# Side-chain changes in a minibinder against a CYTH domain-containing protein

The target was a CYTH domain-containing protein from Actinomycetes.

Target sequence: MGVEIERKFLLADSAWQQEVTHTLHLRQGFLSTDRERVVRVRLIDGESGFLTVKGRRVEHRRFEFEYPIPGDDAAFMLDHLCIQPVIAKRRHVLGGRTPGEWIVDEFEAENEGLIVCEVEYQEGDTFELPAWMGEDVSYDDRYANSSLQRTPFTTW

Starting binder sequence: SEAFKPLLIIAIAFIDDSDELNTLKFALEFLEKKFEKYKDEFSDEEQEILKEAIKELKKKIDRVEKKNQ

Here is the predicted structure of the unmutated complex.
């Protein structure tokens, strides 16, 4: 069972933009938000679809299973089966930082104006906070994607 | 089959969590279409499991239709 830790931060300034290597467009939604079984659909760049099942988090652990699905199926699910509204965002992937995977999400549509940095890393890893990183919001439930789906940033 | 688990996960999600009639009908149509597309890739056991899940979804649709009427 893989253990990934995810932290979320607001941005103090725009210097992160210099670290971007590429940008993905994500559409994602939920078929189920049951706390014991989250079922998520994601479509990347209108082409690559994924179905993800996540279990309940116990401490910092949660099981996760991801299945590639046809992009057209993901699009259909996002349009017709997922709980509305679905989330749209541009995911900027940062390079040159270790350890972990570093991204900055710029939200669109109902969450327009929200920009969040996420760092995914393995338990035991450490990293230094860049000067452009702002407030740690990892434990603020409002920034969870399921919460943003129900109570979009534009309604705060 | 690689299609089996995703389809079963989708079916269970709607059986357990949805009560919106139009969404349930779209899910049924999707699952039936995908079942026919992939059924030759399923084992007999996988087919039986998916057929039962589809049947349960049909029962849920009937219950929700009666509740809404």
């Amino acid at each position: 069972m893989g253990v990934e830790i995810e932290r979320k931060f607001l941005l103090a300034d725009s210097a992160w933009q210099q670290e971007v290597t590429h940008t993905l467009h994500l559409r994602q939604g939920f078929l189920s938000t049951d706390r014991e079984r989250v079922v998520r659909v994601r479509l990347i760049d209108g082409e690559s679809g994924f179905l993800t099942v996540k279990g309940r988090r116990v401490e910092h652990r949660r099981f996760e299973f991801e299945y590639p699905i046809p992009g057209d199926d993901a699009a259909f699910m996002l349009d017709h089966l997922c709980i509305q509204p679905v989330i749209a965002k541009r995911r900027h992937v940062l390079g040159g930082r270790t350890p972990g995977e570093w991204i900055v999400d710029e939200f669109e549509a109902e969450n327009e104006g929200l920009i969040v940095c996420e760092v995914e890393y393995q338990e035991g890893d450490t990293f230094e906070l860049p000067a452009w990183m702002g407030e740690d919001v990892s434990y603020d439930d409002r920034y969870a994607n399921s919460s943003l789906q129900r109570t979009p940033f534009t309604t705060w | 089959s690689e299609a089996f688990k995703p389809l079963l996960i989708i079916a269970i999600a709607f059986i357990d969590d949805s009560d919106e009639l139009n969404t349930l009908k779209f899910a049924l149509e999707f699952l039936e279409k995908k079942f026919e597309k992939y059924k030759d890739e399923f084992s007999d056991e996988e087919q039986e499991i998916l057929k039962e899940a589809i049947k349960e979804l049909k029962k849920k649709i009937d219950r929700v239709e009666k509740k809404n009427q």

All structures and binding outcomes described here were predicted by computation, and none was measured.

## Trial 1: I9E and I10W

Both changes lay in the binder's first helix, where I9 rested against the target's V39, L51, V53 and Y67, and I10 against its L51 and M77. When modeled, the pair appeared to impair binding. The variant had no reliable placement on the target. A charge among nonpolar side chains or crowding by the large indole could each have been responsible.

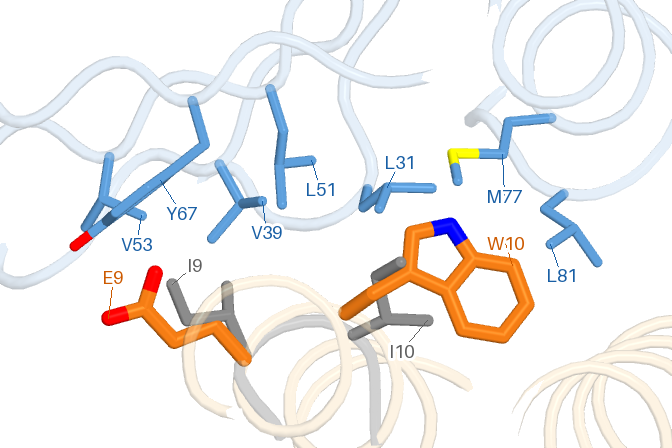
I9E and I10W overlaid on the parent's pose near target V39, L51, Y67 and M77, with old side chains gray, new ones orange and target residues blue. The close-ups each come from a single predicted structure, whose polar contacts are dashed; the text follows the consensus of the predictions, so the two can differ.

## Trial 2: I9V and I10L

The same two isoleucines, which shared the target's L51, became valine and leucine. For this pair, predicted binding was lower. Again the binder's position was uncertain. Both replacements were hydrophobic, so size or branching may have mattered at one or both sites.

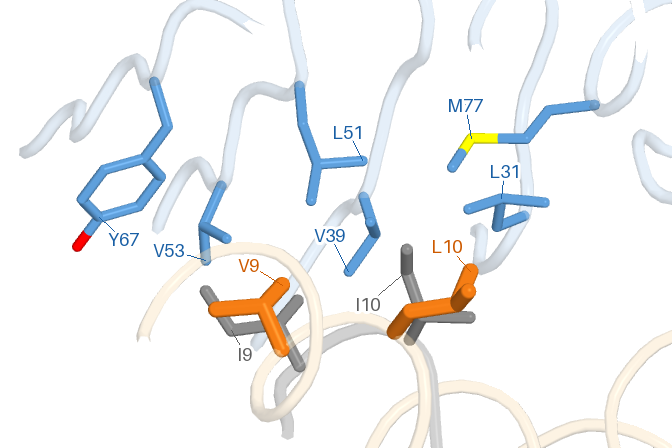
I9V and I10L with target L31, V39, L51, V53, Y67 and M77.

## Trial 3: D19M and I54L

Neither D19, in the loop after the binder's first helix, nor I54, in its third helix, touched the target consistently. With these changes, predicted binding went up sharply, and the variant became the parent.

M19 reached the target's L31 and I83, while L54 still made no lasting contact. Nearby, binder D16 gained a salt bridge to target R37, and binder D17 traded its hydrogen bond to S32 for bonds to T33, including its backbone. A flexible, nonpolar methionine plausibly suited the hydrophobic patch better than aspartate, although its effect was not separated from that of I54L.

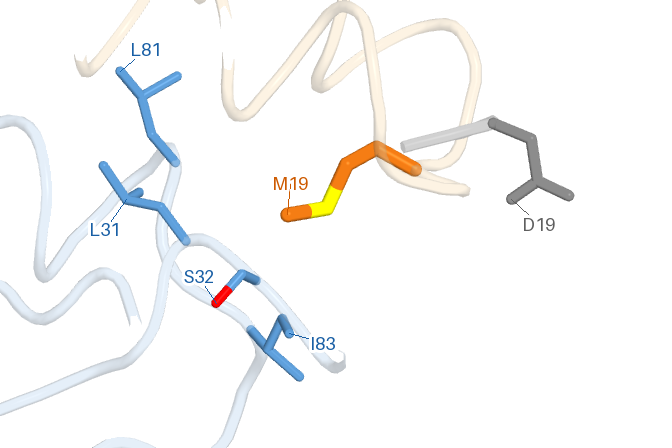
D19M with target L31, S32, L81 and I83.

## Trial 4: F26H

In the parent, F26 of the binder's second helix only grazed the target's H80 and L81. Modeling histidine there suggested greatly impaired binding. H26 brushed the same two residues, so the contacts did not explain the loss.

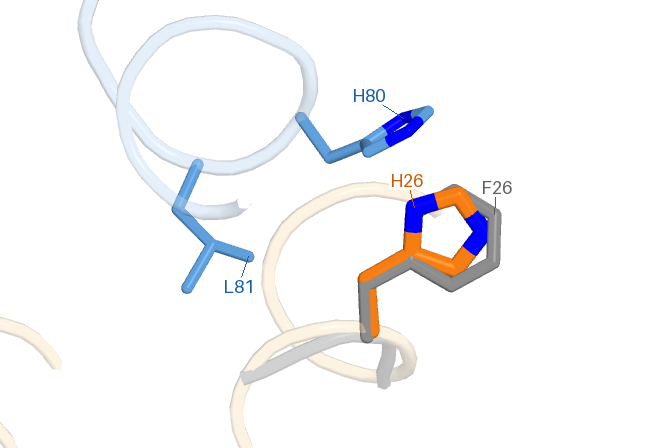
F26H beside target H80 and L81.

## Trial 5: P6D and I10M

Binder P6, early in the first helix, lay against the target's Y67 and I69, while I10 now touched L31, L51 and M77. For the double change, computed binding was much lower. No dependable arrangement of the complex emerged. Aspartate may have been a poor substitute for proline's nonpolar ring, but the unbranched methionine could also have contributed.

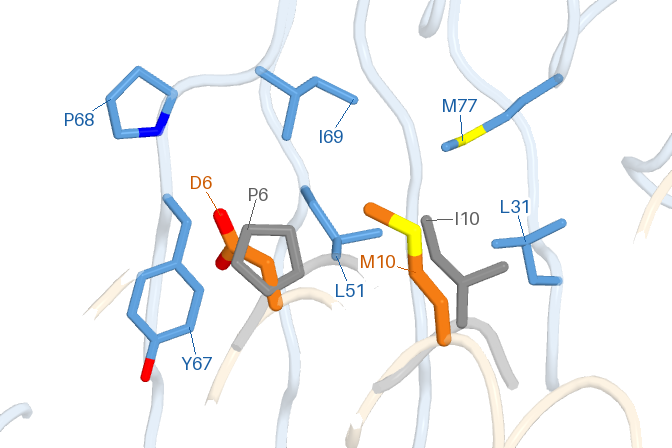
P6D and I10M with target L31, L51, Y67, I69 and M77.

## Trial 6: I10K

This trial changed only binder I10, which sat among the target's L31, L51 and M77. With lysine in its place, predicted binding went down steeply. The variant could not be positioned with confidence. Burying a charged amine among leucine and methionine side chains would cost it its surrounding water, a likely reason for the result.

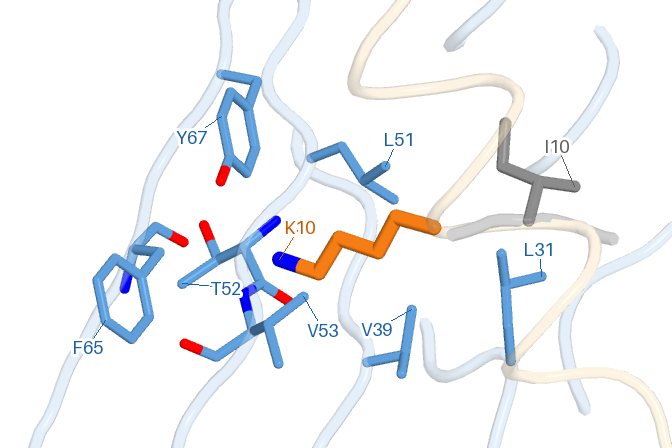
I10K overlaid on the parent's pose, with target residues including L31, V39 and L51.

## Trial 7: A27I

A27, in the binder's second helix, made only glancing contact with target L81. In the model, isoleucine appeared to impair binding severely. The binder lacked a well-defined position on the target. The larger, branched side chain may have crowded the interface or the binder's own helices.

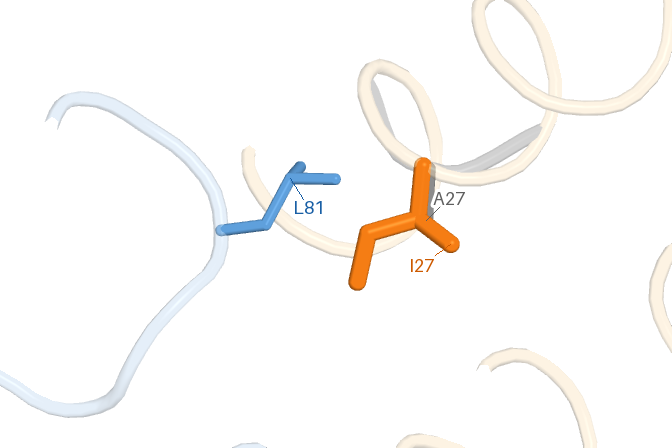
A27I overlaid on the parent's pose beside target L81.

## Trial 8: I9W

In the parent, binder I9 contacted L51, V53 and Y67 on the target's strands. For tryptophan at this position, predicted binding was higher, and the change was carried forward.

W9 kept V53 and Y67, gave up L51, and extended to R37 and F65. It also formed a hydrogen bond with Y67, and binder D17 regained its bond to target S32. The indole probably suited this site because it combined a broad face for aromatic and arginine neighbors with a hydrogen-bond donor.

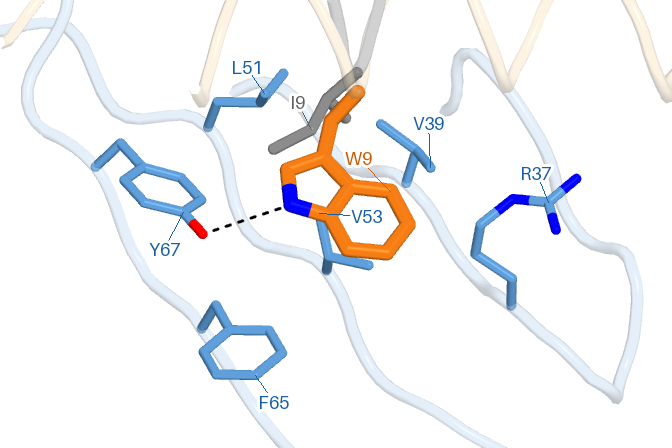
I9W with target R37, V39, L51, V53, F65 and Y67.

## Trial 9: W9S and I12V

Binder W9 spanned the target's R37, V53, F65 and Y67, and I12, a helical turn away, leaned on R37. When both were replaced, predicted binding fell a long way. S9 merely skimmed V39, L51, V53 and Y67, and V12 scarcely reached R37. Both shorter side chains covered less of the target, and either could have contributed to the loss.

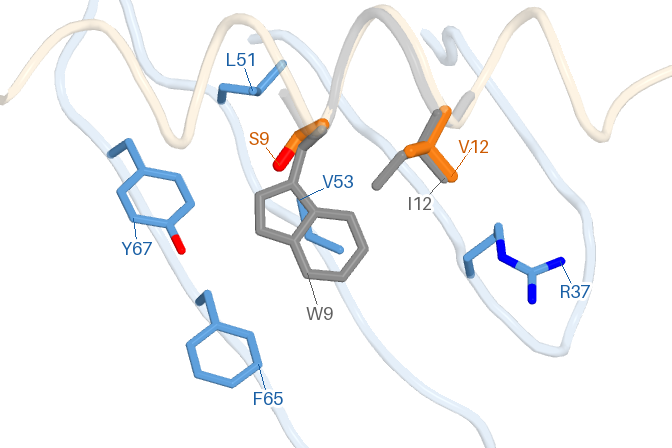
W9S and I12V with target R37, L51, V53, F65 and Y67.

## Trial 10: W9T and I10V

These changes replaced binder W9, with its hydrogen bond to target Y67, and I10, with its contacts to L31, L51 and M77. The modeled pair appeared to weaken binding greatly. T9 and V10 each touched only L51. Binder A13 also lost target V39, and D17 lost its bond to S32, suggesting a looser fit along the first helix.

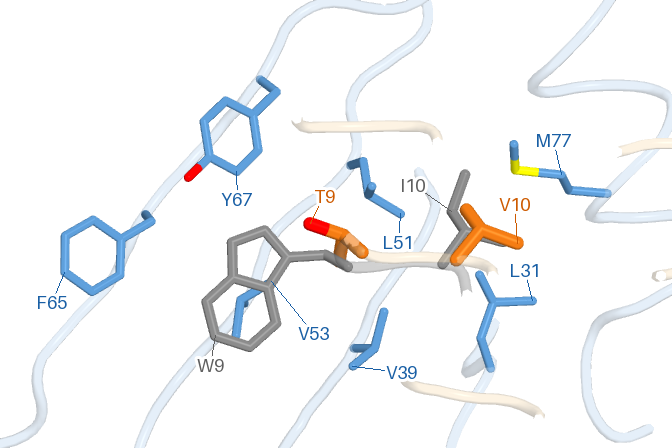
W9T and I10V with target L31, V39, L51, V53, F65, Y67 and M77.

## Trial 11: W9T

Here threonine alone replaced the tryptophan that met the target's R37, V53, F65 and Y67. For this change, computed binding was far lower. T9 contacted V39 and L51 but retained none of the indole's partners. W9T was thus sufficient for a large loss without I10V, probably because threonine could not reach across the site.

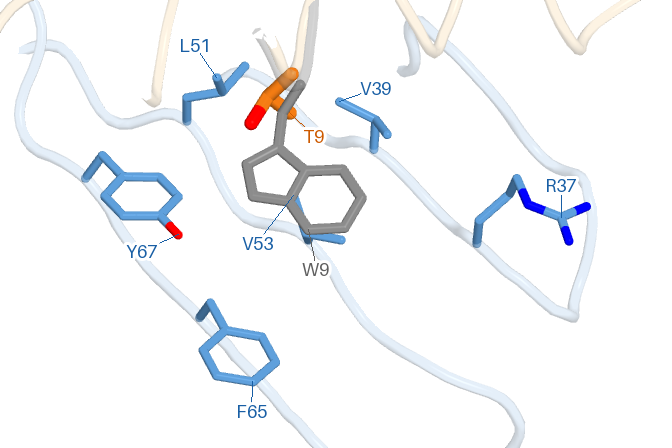
W9T with target R37, V39, L51, V53, F65 and Y67.

## Trial 12: W9F and T23V

Binder W9 was hydrogen-bonded to target Y67, while T23, in the second helix, rested on target L81. With phenylalanine and valine substituted, predicted binding dropped heavily. The complex had no trustworthy geometry. Phenylalanine lacked the indole's donor and valine lacked threonine's hydroxyl, but the trial could not show which difference mattered.

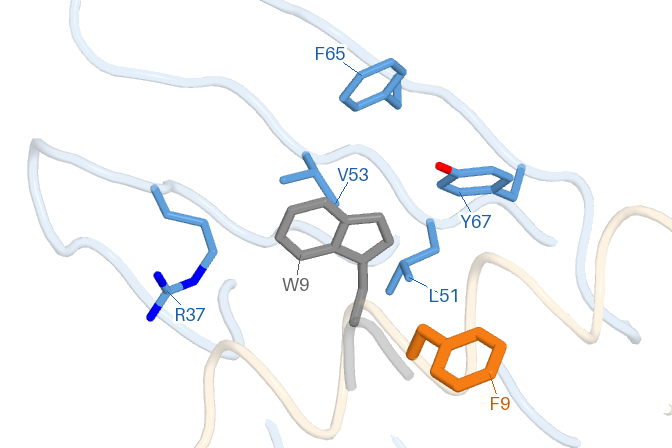
W9F overlaid on the parent's pose with target R37, L51, V53, F65 and Y67.

## Trial 13: F30G

F30, in the binder's second helix, covered D73, F76, M77 and L81 along a target helix. Glycine there was modeled to impair binding severely. No convincing placement remained. Removing the ring presumably left this largely hydrophobic surface uncovered, and glycine may also have destabilized the binder's helix.

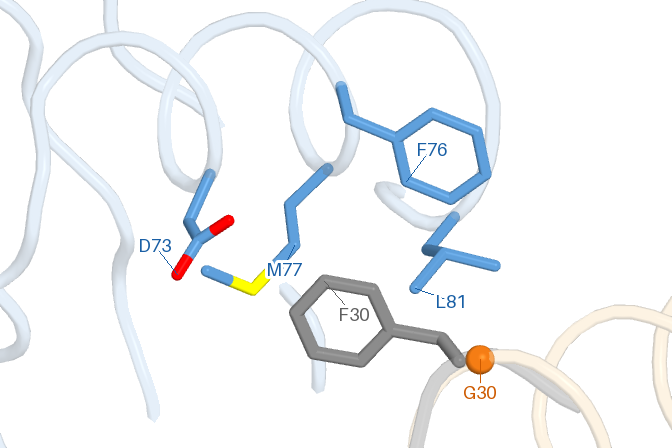
F30G overlaid on the parent's pose with target D73, F76, M77 and L81.

## Trial 14: D16G and F26N

D16, at the end of the binder's first helix, lay against target R37 and formed a salt bridge with it, while binder F26 only brushed L81. For this pair, predicted binding was higher, and the variant became the parent.

G16 barely reached R37, and N26 lightly touched H80 and L81. These contacts did not account for the gain. Glycine may have eased the turn out of the helix, but neither change was tested alone.

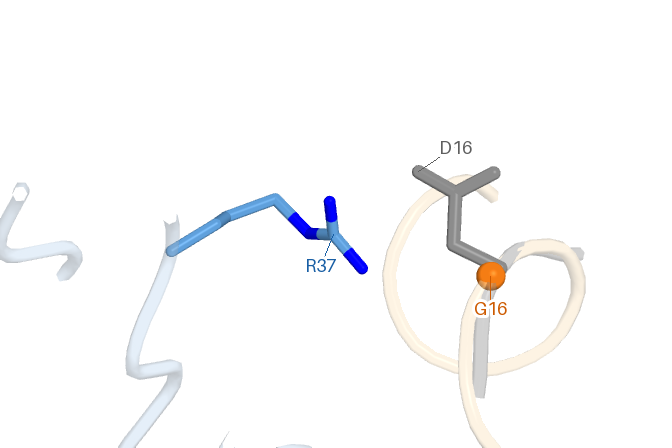
D16G beside target R37.

## Trial 15: W9I and E56Q

Binder W9, still engaging the target's R37, V53, F65 and Y67, reverted to isoleucine. E56, in the third helix and without a stable target contact, became glutamine. With both changes, predicted binding went down.

I9 returned to L51, V53 and Y67 without a hydrogen bond, and Q56 made no persistent contact. Binder I12 lost target R37, while M19 picked up L31. Loss of the indole was the likelier cause, consistent with the earlier gain from I9W alone.

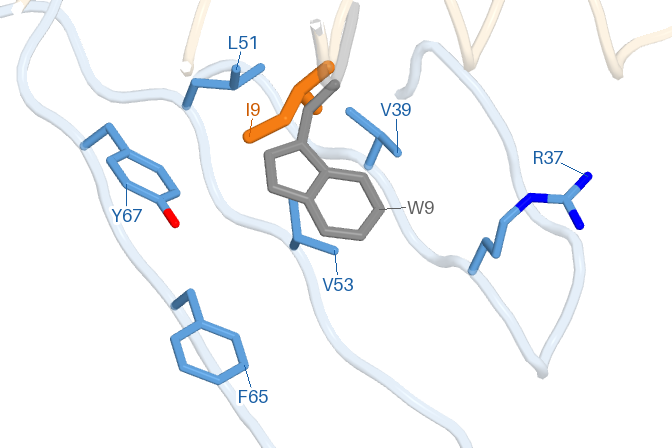
W9I with target R37, V39, L51, V53, F65 and Y67.

## Trial 16: I10V

Binder I10, in contact with the target's L31, L51 and M77, was shortened to valine. In the model, binding appeared essentially unaffected, and the parent was retained. V10 kept only L31. A smaller branched, nonpolar residue seemed sufficient here, at least with W9 beside it.

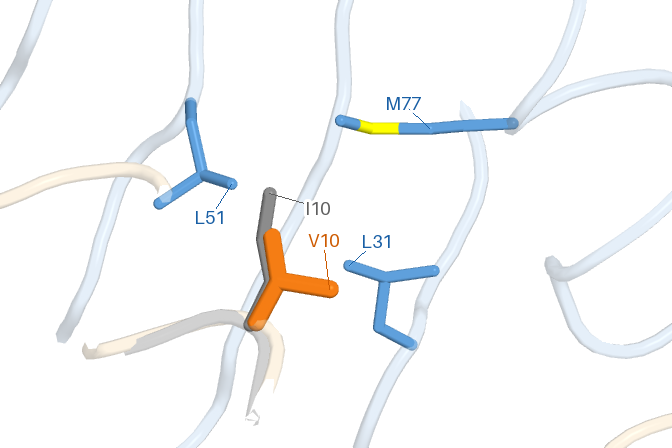
I10V with target L31, L51 and M77.

## The resulting design

The best design was that of trial 14, carrying I9W, D16G, D19M, F26N and I54L. Its interface was confidently modeled, and its predicted binding was far better than that of the starting binder.

Final binder sequence: SEAFKPLLWIAIAFIGDSMELNTLKNALEFLEKKFEKYKDEFSDEEQEILKEALKELKKKIDRVEKKNQ

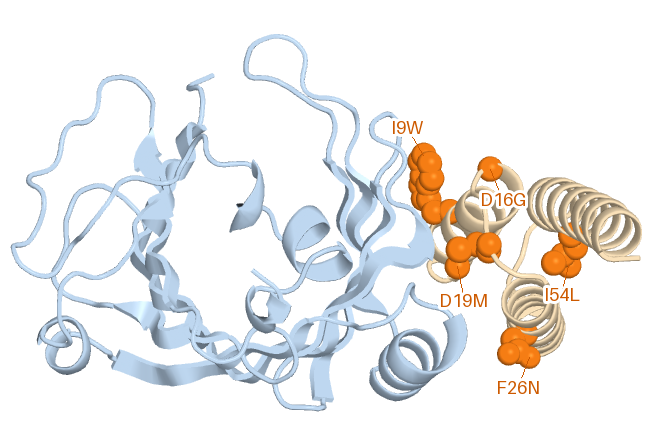
The final complex, with the target pale blue, the binder pale orange and side chains that differ from the start as orange spheres.

## What the predictions favored

The predictions favored two binder helices laid across a largely hydrophobic surface. The clearest preferences were for tryptophan at binder position 9, against target R37, V53, F65 and Y67, and a branched, nonpolar residue at 10, either isoleucine or valine, near L31. The second helix depended on F30, whose ring covered F76, M77 and L81. Methionine at 19, against I83, accompanied the one large gain.

Supporting contacts, not tested individually, came from binder K5 and P6 at target Y67, I12 at R37, and A13, F14 and T23 around L31, V39 and L81. Binder D17 supplied hydrogen bonds to S32 and T33, and K34 a salt bridge to D73. The salt bridge from D16 to R37 was dispensable, at least alongside F26N.

The predictions disfavored small polar residues at binder position 9, lysine at 10, isoleucine in place of A27 and glycine at 30. At position 26, histidine alone was strongly disfavored while asparagine was accepted together with G16, so no simple rule about polarity applied there.